The target was odorant-binding protein 57d from the melanogaster group of fruit flies.

Target sequence: MRSNSEFYDPCPHTNGIDEDEAEAVFRDWPAYLSLSSVNRTHKCYVICIFQYYNIVSTSGEITLEKYYDSGVIDEFAVAPKINRCRYEFRKEEDFCERMFAVFNCLRQELLMSS

Starting binder sequence: SKILLELKLKFKMKSGEIVDLEVIITEGHSLSRILFILLEGMKETREYIRKAKKDGDEESIRKLKPFLYKVSRNFFEFIAGLKTPPQLTN

Here is the predicted structure of the unmutated complex.
Amino acid sequence: MRSNSEFYDPCPHTNGIDEDEAEAVFRDWPAYLSLSSVNRTHKCYVICIFQYYNIVSTSGEITLEKYYDSGVIDEFAVAPKINRCRYEFRKEEDFCERMFAVFNCLRQELLMSS
Amino acid sequence: SKILLELKLKFKMKSGEIVDLEVIITEGHSLSRILFILLEGMKETREYIRKAKKDGDEESIRKLKPFLYKVSRNFFEFIAGLKTPPQLTN
């Protein structure tokens, strides 16, 4: 039964941006390859989306288990990349900056291995 | 709006339940909307698989697993930044 499942994005309000700015941020994701080209508010917005959908926990854990089970992702190939990226940015104390950098790092790892 | 992803699966399970799954992503969809559509598609498909396993309905499982794979792969590619949202193409 899915009558209660409706689309809602709480993250523009949570991050103090209006919906037009939020839309613009999404138009630029995932075109970014440089961390310095994305302002912190936009990084926070993207990470908020990932938290809302339980991709990223409040402690910074990345939850991809259901994609390992479906066979889409080879756990032995992807998990070490996630771990390396989390370790590389472990000293960045700002959660938004850290987690956005981790995903950018993962993207670079995946592009290089193709 | 231009359709960028269209995944459909329709059939009748051993139980008599109708599977009617659609995942449609168009040019106008935001990333947040795209992820919602994909996650709901995965959730719904997994539920049908659970039911099919409960009934020993191997034929339905054989149809549902490839669909789950396709939806899940698209979800992963968007969160990993391997796909560009359509409105970014100039």

All structures and binding effects described here were predicted by computation, and none was measured.

The first trial made the changes F78L and A80M in the binder's second helix. Predicted affinity rose greatly, and both were kept. A80 had only grazed the target, whereas methionine reached the hydrophobic target residues F103 and L106. Position 78 gave up a marginal contact with target W29. Filling a nonpolar patch probably helped, but the binder also shifted its pose, and neither change was tested alone.

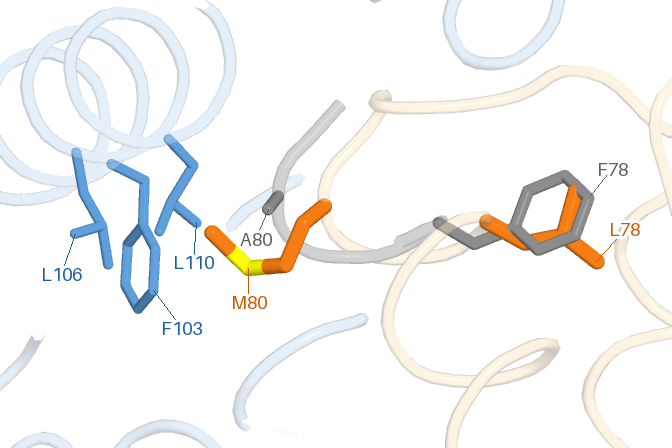
A80M and F78L near target F103, L106 and L110, with old side chains gray, new ones orange and target residues blue. In every panel, a dashed line is a polar contact in that particular model; the discussion ignores those that don't recur across predictions.

The second trial combined L31I and M42V in the first helix. The pair was predicted to be tolerated, without gain, and was not kept. Leucine had touched target F26; isoleucine also met target E23 and R27 and hydrogen-bonded to E23 through its backbone. The shorter V42 lost target Y67, so gain and loss may have cancelled.

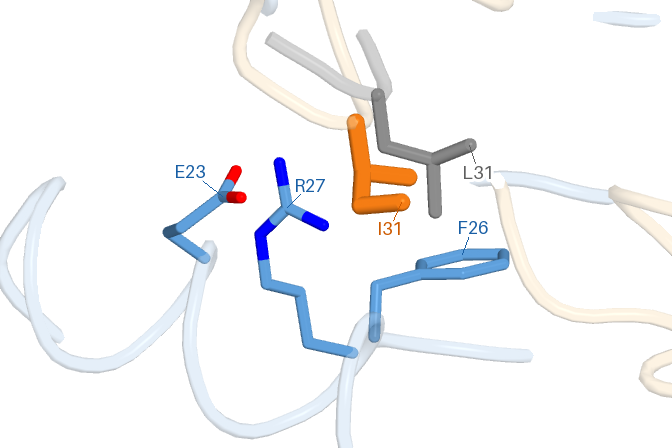
L31I beside target E23, F26 and R27.

In the third trial, L31V was paired with the loop change P86E. Predicted binding was stronger, and this became the best design so far. V31 gained the same contacts as isoleucine had, while E86 formed a salt bridge with target R27 where proline had no steady partner. Either the closer packing or the charge pair could have contributed.

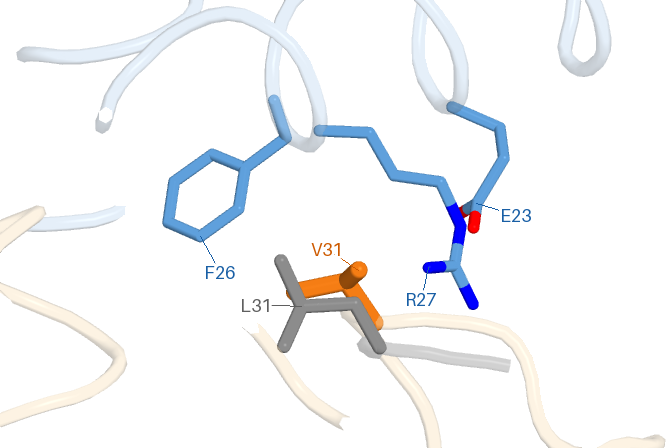
L31V beside target E23, F26 and R27.

The fourth trial, Y69N in the second helix, gave a poorer predicted binder. Tyrosine had lain against target G71 and V72, while asparagine hydrogen-bonded to the target backbone at S70 and G71. These bonds, which compete with water, apparently did not replace the ring's broad contact.

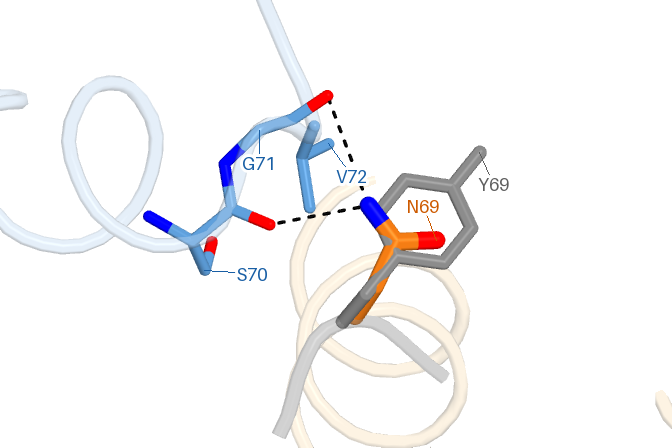
Y69N with target S70, G71 and V72.

With I79M in the second helix and P85Q in the following loop, predicted affinity fell sharply in the fifth trial. M79 retained target F50 and I55 but lost target I49 and Y53, suggesting that branched isoleucine fitted this cluster better. Position 85 remained peripheral, but the neighboring E86 lost its salt bridge, so removing proline may also have mattered.

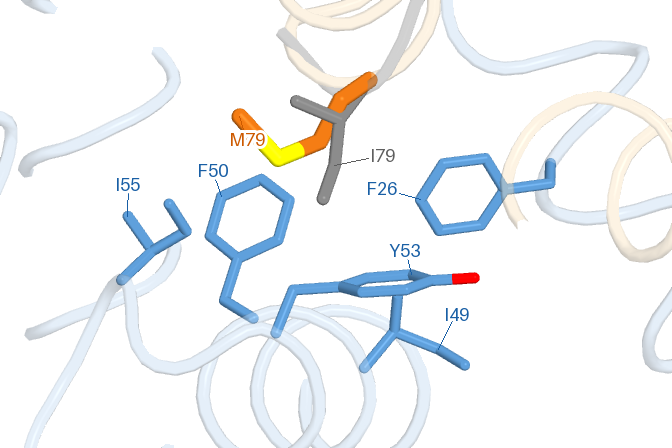
I79M among target F26, I49, F50, Y53 and I55.

The sixth trial placed F75H in the second helix. Predicted affinity was essentially unchanged, and phenylalanine stayed. Histidine preserved the contacts with target Y53 and Y67 and added a hydrogen bond to the latter, so a more polar ring seemed an adequate substitute.

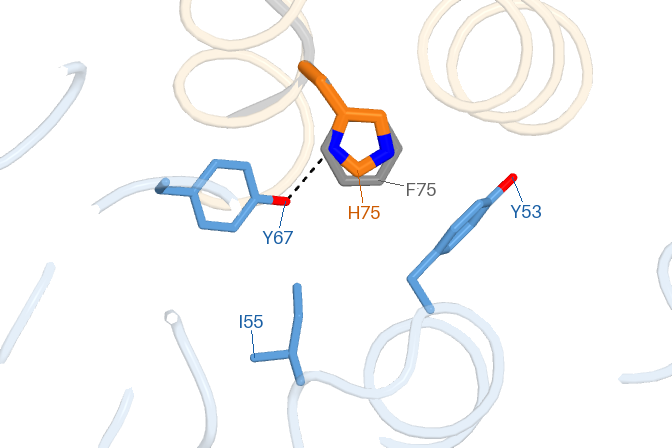
F75H near target Y53, I55 and Y67.

The seventh trial changed both helices, through L35M and S72H, and predicted binding was much weaker. M35 added target I49 to leucine's partners, target F26 and Y53. H72 engaged target S70 and V72, which serine had hardly reached. However, binder M42 lost target Y67 and binder L68 lost target S70, perhaps because the new side chains crowded the interface.

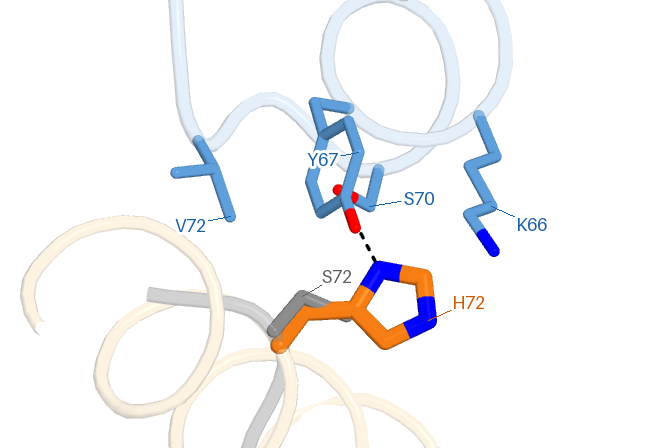
S72H with target K66, Y67, S70 and V72.

The loop changes L82Y and E86D, in the eighth trial, were predicted to be highly damaging. Tyrosine gave up leucine's contact with target L110 and hydrogen-bonded to the backbone of target R107. Aspartate kept the charge at position 86 but lost the salt bridge to target R27, probably because it is shorter than glutamate.

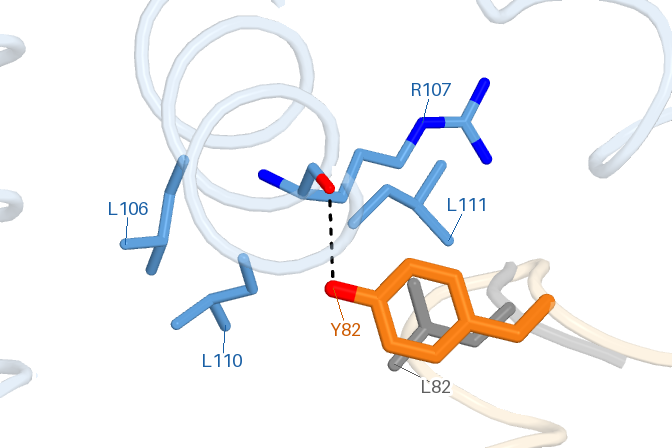
L82Y beside target L106, R107, L110 and L111.

R33K, in the first helix, left predicted binding about the same in the ninth trial and was not adopted. Both long, positive side chains rested on target F7, and lysine's added hydrogen bond to the backbone of target N4 brought no evident benefit.

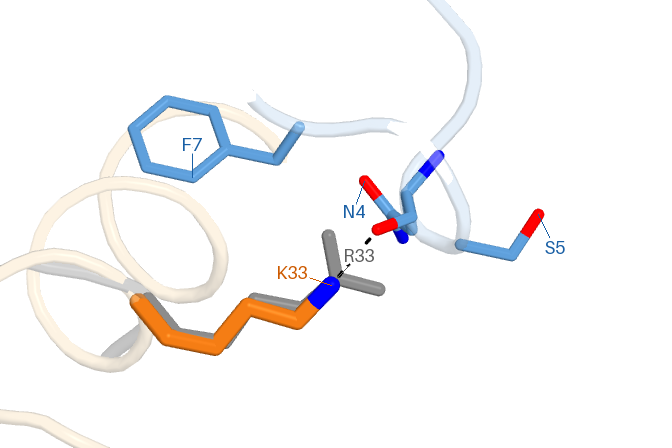
R33K near target N4, S5 and F7.

The tenth trial introduced F76I in the second helix, and predicted affinity was far lower. Both residues touched target Y67, V72 and I73, but only phenylalanine reached target L110. The large ring was probably needed to span this hydrophobic surface.

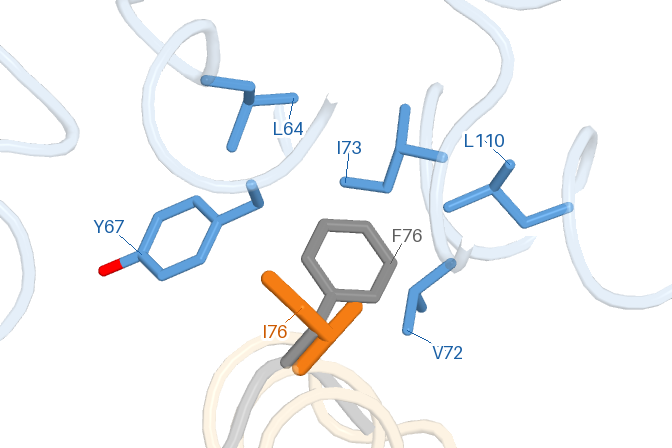
F76I among target L64, Y67, V72, I73 and L110.

The eleventh trial joined V31I and L35A in the first helix, and predicted affinity fell. Both positions kept their target partners, but binder F36 lost its backbone hydrogen bond to target Y53, and binder M80 lost target F50. Alanine may have left too much space against target F26 and Y53, although its effect was not isolated.

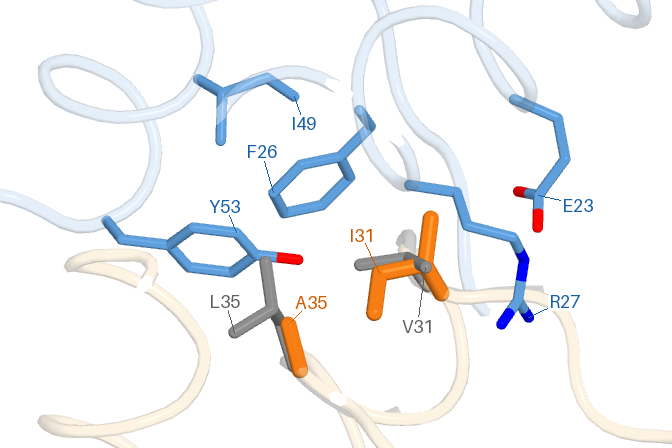
V31I and L35A with target E23, F26, R27, I49 and Y53.

In the twelfth trial, S32Y in the first helix and G81K in the loop made a far poorer predicted binder. Tyrosine kept a hydrogen bond to target D9 and extended to target A22, E23 and F26. Position 81 traded glycine's backbone bond to target R107 for contacts with target W29 and A31. The pose shifted and binder V31 lost target E23 and F26, suggesting that the added bulk displaced useful contacts.

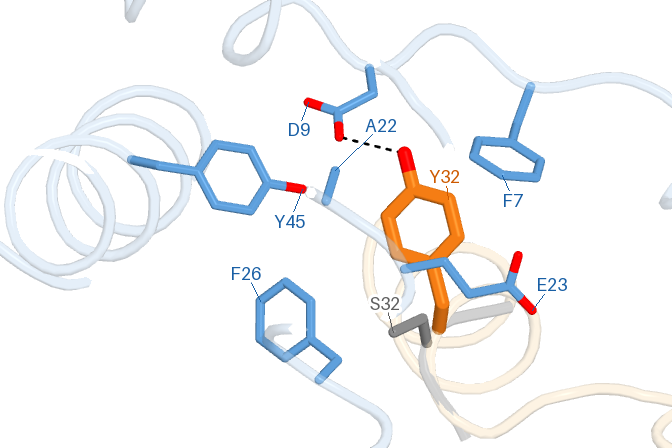
S32Y near target F7, D9, A22, E23, F26 and Y45, with the old binder laid onto the new pose.

The thirteenth trial paired F36W in the first helix with L82Y. Predicted binding was much weaker. Tryptophan kept target F7 and spread onto target S5 and Y53, but binder positions 76 and 82 both lost target L110. Tyrosine 82 was a plausible cause, given the eighth trial, though it was never tested alone.

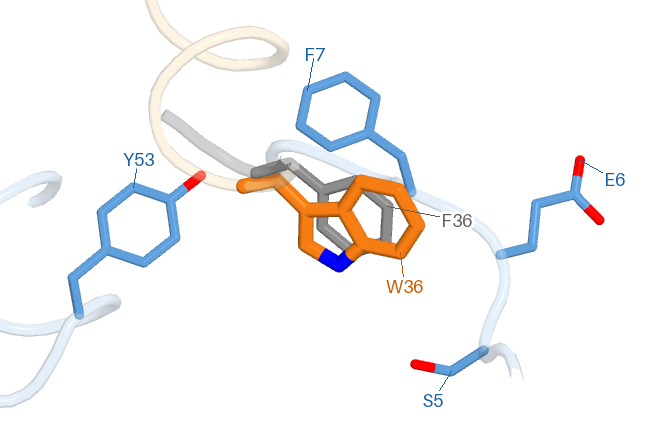
F36W beside target S5, E6, F7 and Y53.

L39S, the first-helix change of the fourteenth trial, was predicted to be advantageous and joined the best design so far. Serine touched target Y53 as leucine had, and binder M42 gained target K66. A smaller residue may have let the helix settle, but the contacts did not clearly explain the gain.

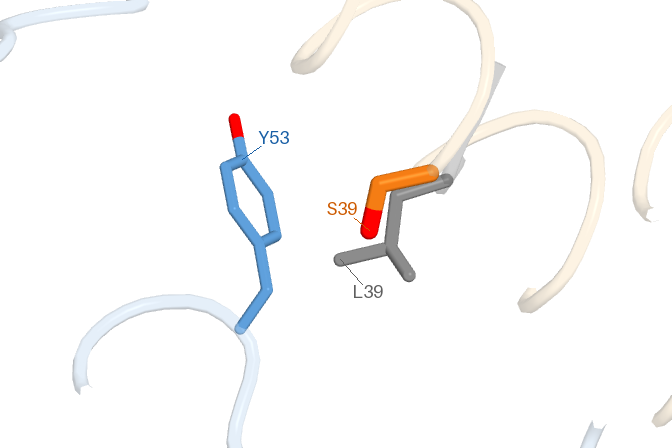
L39S beside target Y53.

The fifteenth trial combined F75P with the loop change K83V, and predicted affinity fell steeply. Proline lost target Y53 and only brushed target Y67, while position 83 stayed at the fringe of target P30. Proline removes both an aromatic face and a backbone hydrogen-bond donor, so packing and helix geometry may both have suffered.

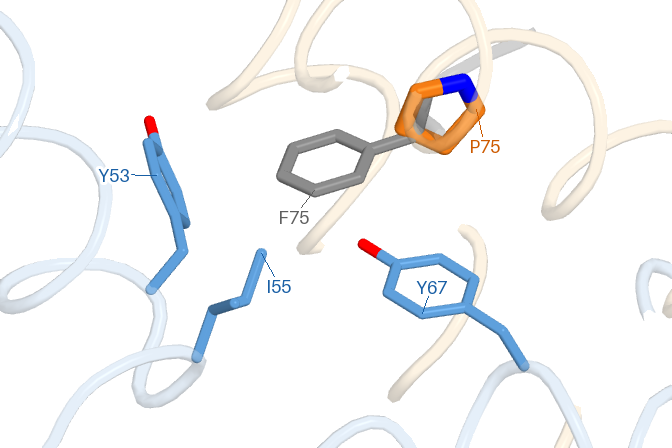
F75P near target Y53, I55 and Y67.

In the sixteenth trial, F36L and I79W were predicted to be very damaging. L36 preserved phenylalanine's contacts. W79 reached target L64, Y67 and F103 but left target I49 and Y53, the partners that methionine had also lost. Binder M80 lost target F50 as well, so the large ring may have disturbed a close fit.

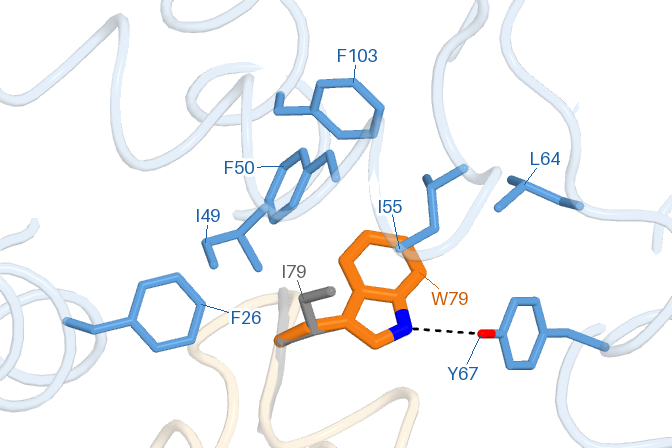
I79W among target F26, I49, F50, I55, L64, Y67 and F103.

The seventeenth trial made S30R, just before the first helix. Predicted affinity held level, and the change was not kept. Serine had scarcely met the target, whereas arginine lay along target E19 and E23 and formed a salt bridge with target D20. The loss of binder S32's hydrogen bond to target D9 may have offset this.

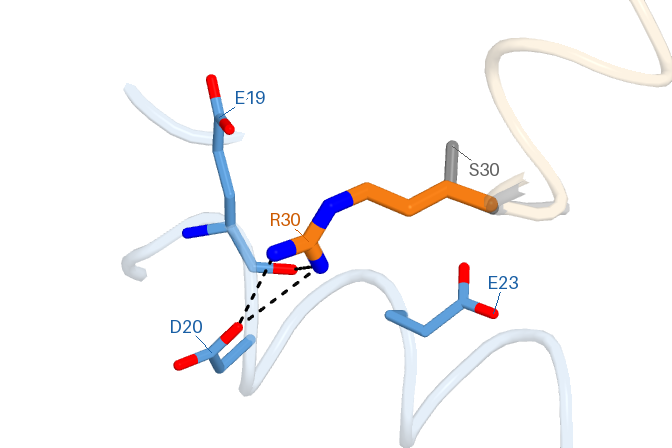
S30R with target E19, D20 and E23.

The eighteenth trial brought together F36E and F75I, and predicted affinity was lower. E36 retained phenylalanine's contacts, but I75 lost target Y53, and binder R46 lost its bonds to target K66 and D69. Removing the ring at position 75 was a plausible cause, though the new charge at position 36 could have contributed.

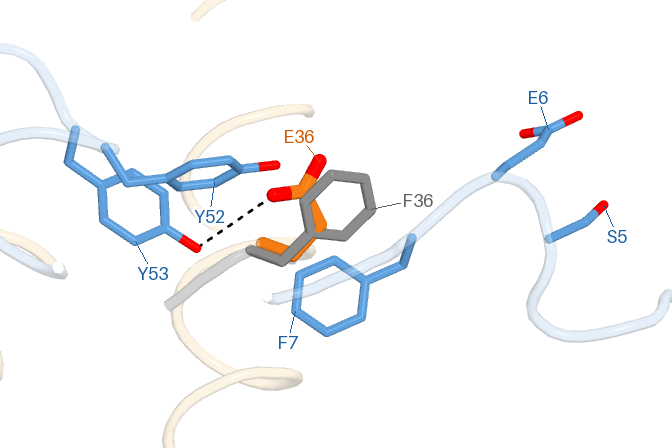
F36E near target S5, E6, F7, Y52 and Y53.

The best design overall came from the fourteenth trial and carried L31V, L39S, F78L, A80M and P86E. It was a far better predicted binder than the start, with a confidently modelled interface.

Final binder sequence: SKILLELKLKFKMKSGEIVDLEVIITEGHSVSRILFILSEGMKETREYIRKAKKDGDEESIRKLKPFLYKVSRNFFELIMGLKTPEQLTN

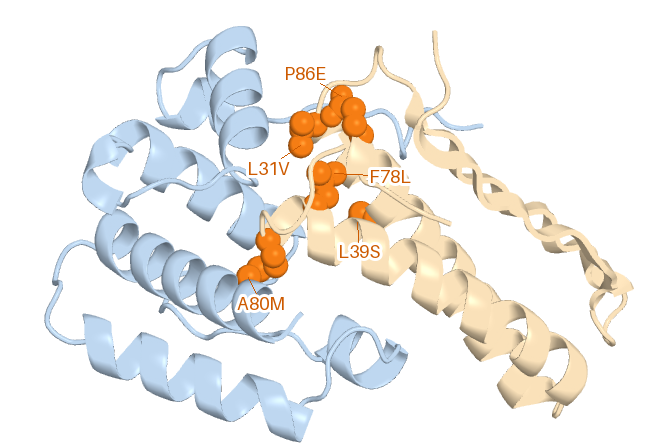
The final complex, with the target pale blue, the binder pale orange and side chains that differ from the start as orange spheres.

Against this target, the predictions favored a closely fitted hydrophobic core around the binder's second helix. It comprised F76 spanning target Y67 to L110, branched I79 against target I49, F50, Y53 and I55, long M80 reaching target F103 and L106, and L82 in the loop beside target L110 and L111. Rings were preferred at binder positions 69 and 75, with histidine as acceptable as phenylalanine at 75.

On the first helix, the favored design had V31 and L35 against target F26, and small serines at positions 32 and 39 beside target D9 and Y53, respectively. It also kept glycine at 81 and a glutamate at 86 long enough to reach target R27. Preferences drawn from paired changes remained less certain. The predictions argued against removing the rings at 69, 75 and 76, and against variants with extra bulk at 32, 72, 79, 81 or 82. New hydrogen bonds or salt bridges generally brought no predicted gain when established contacts were lost in exchange.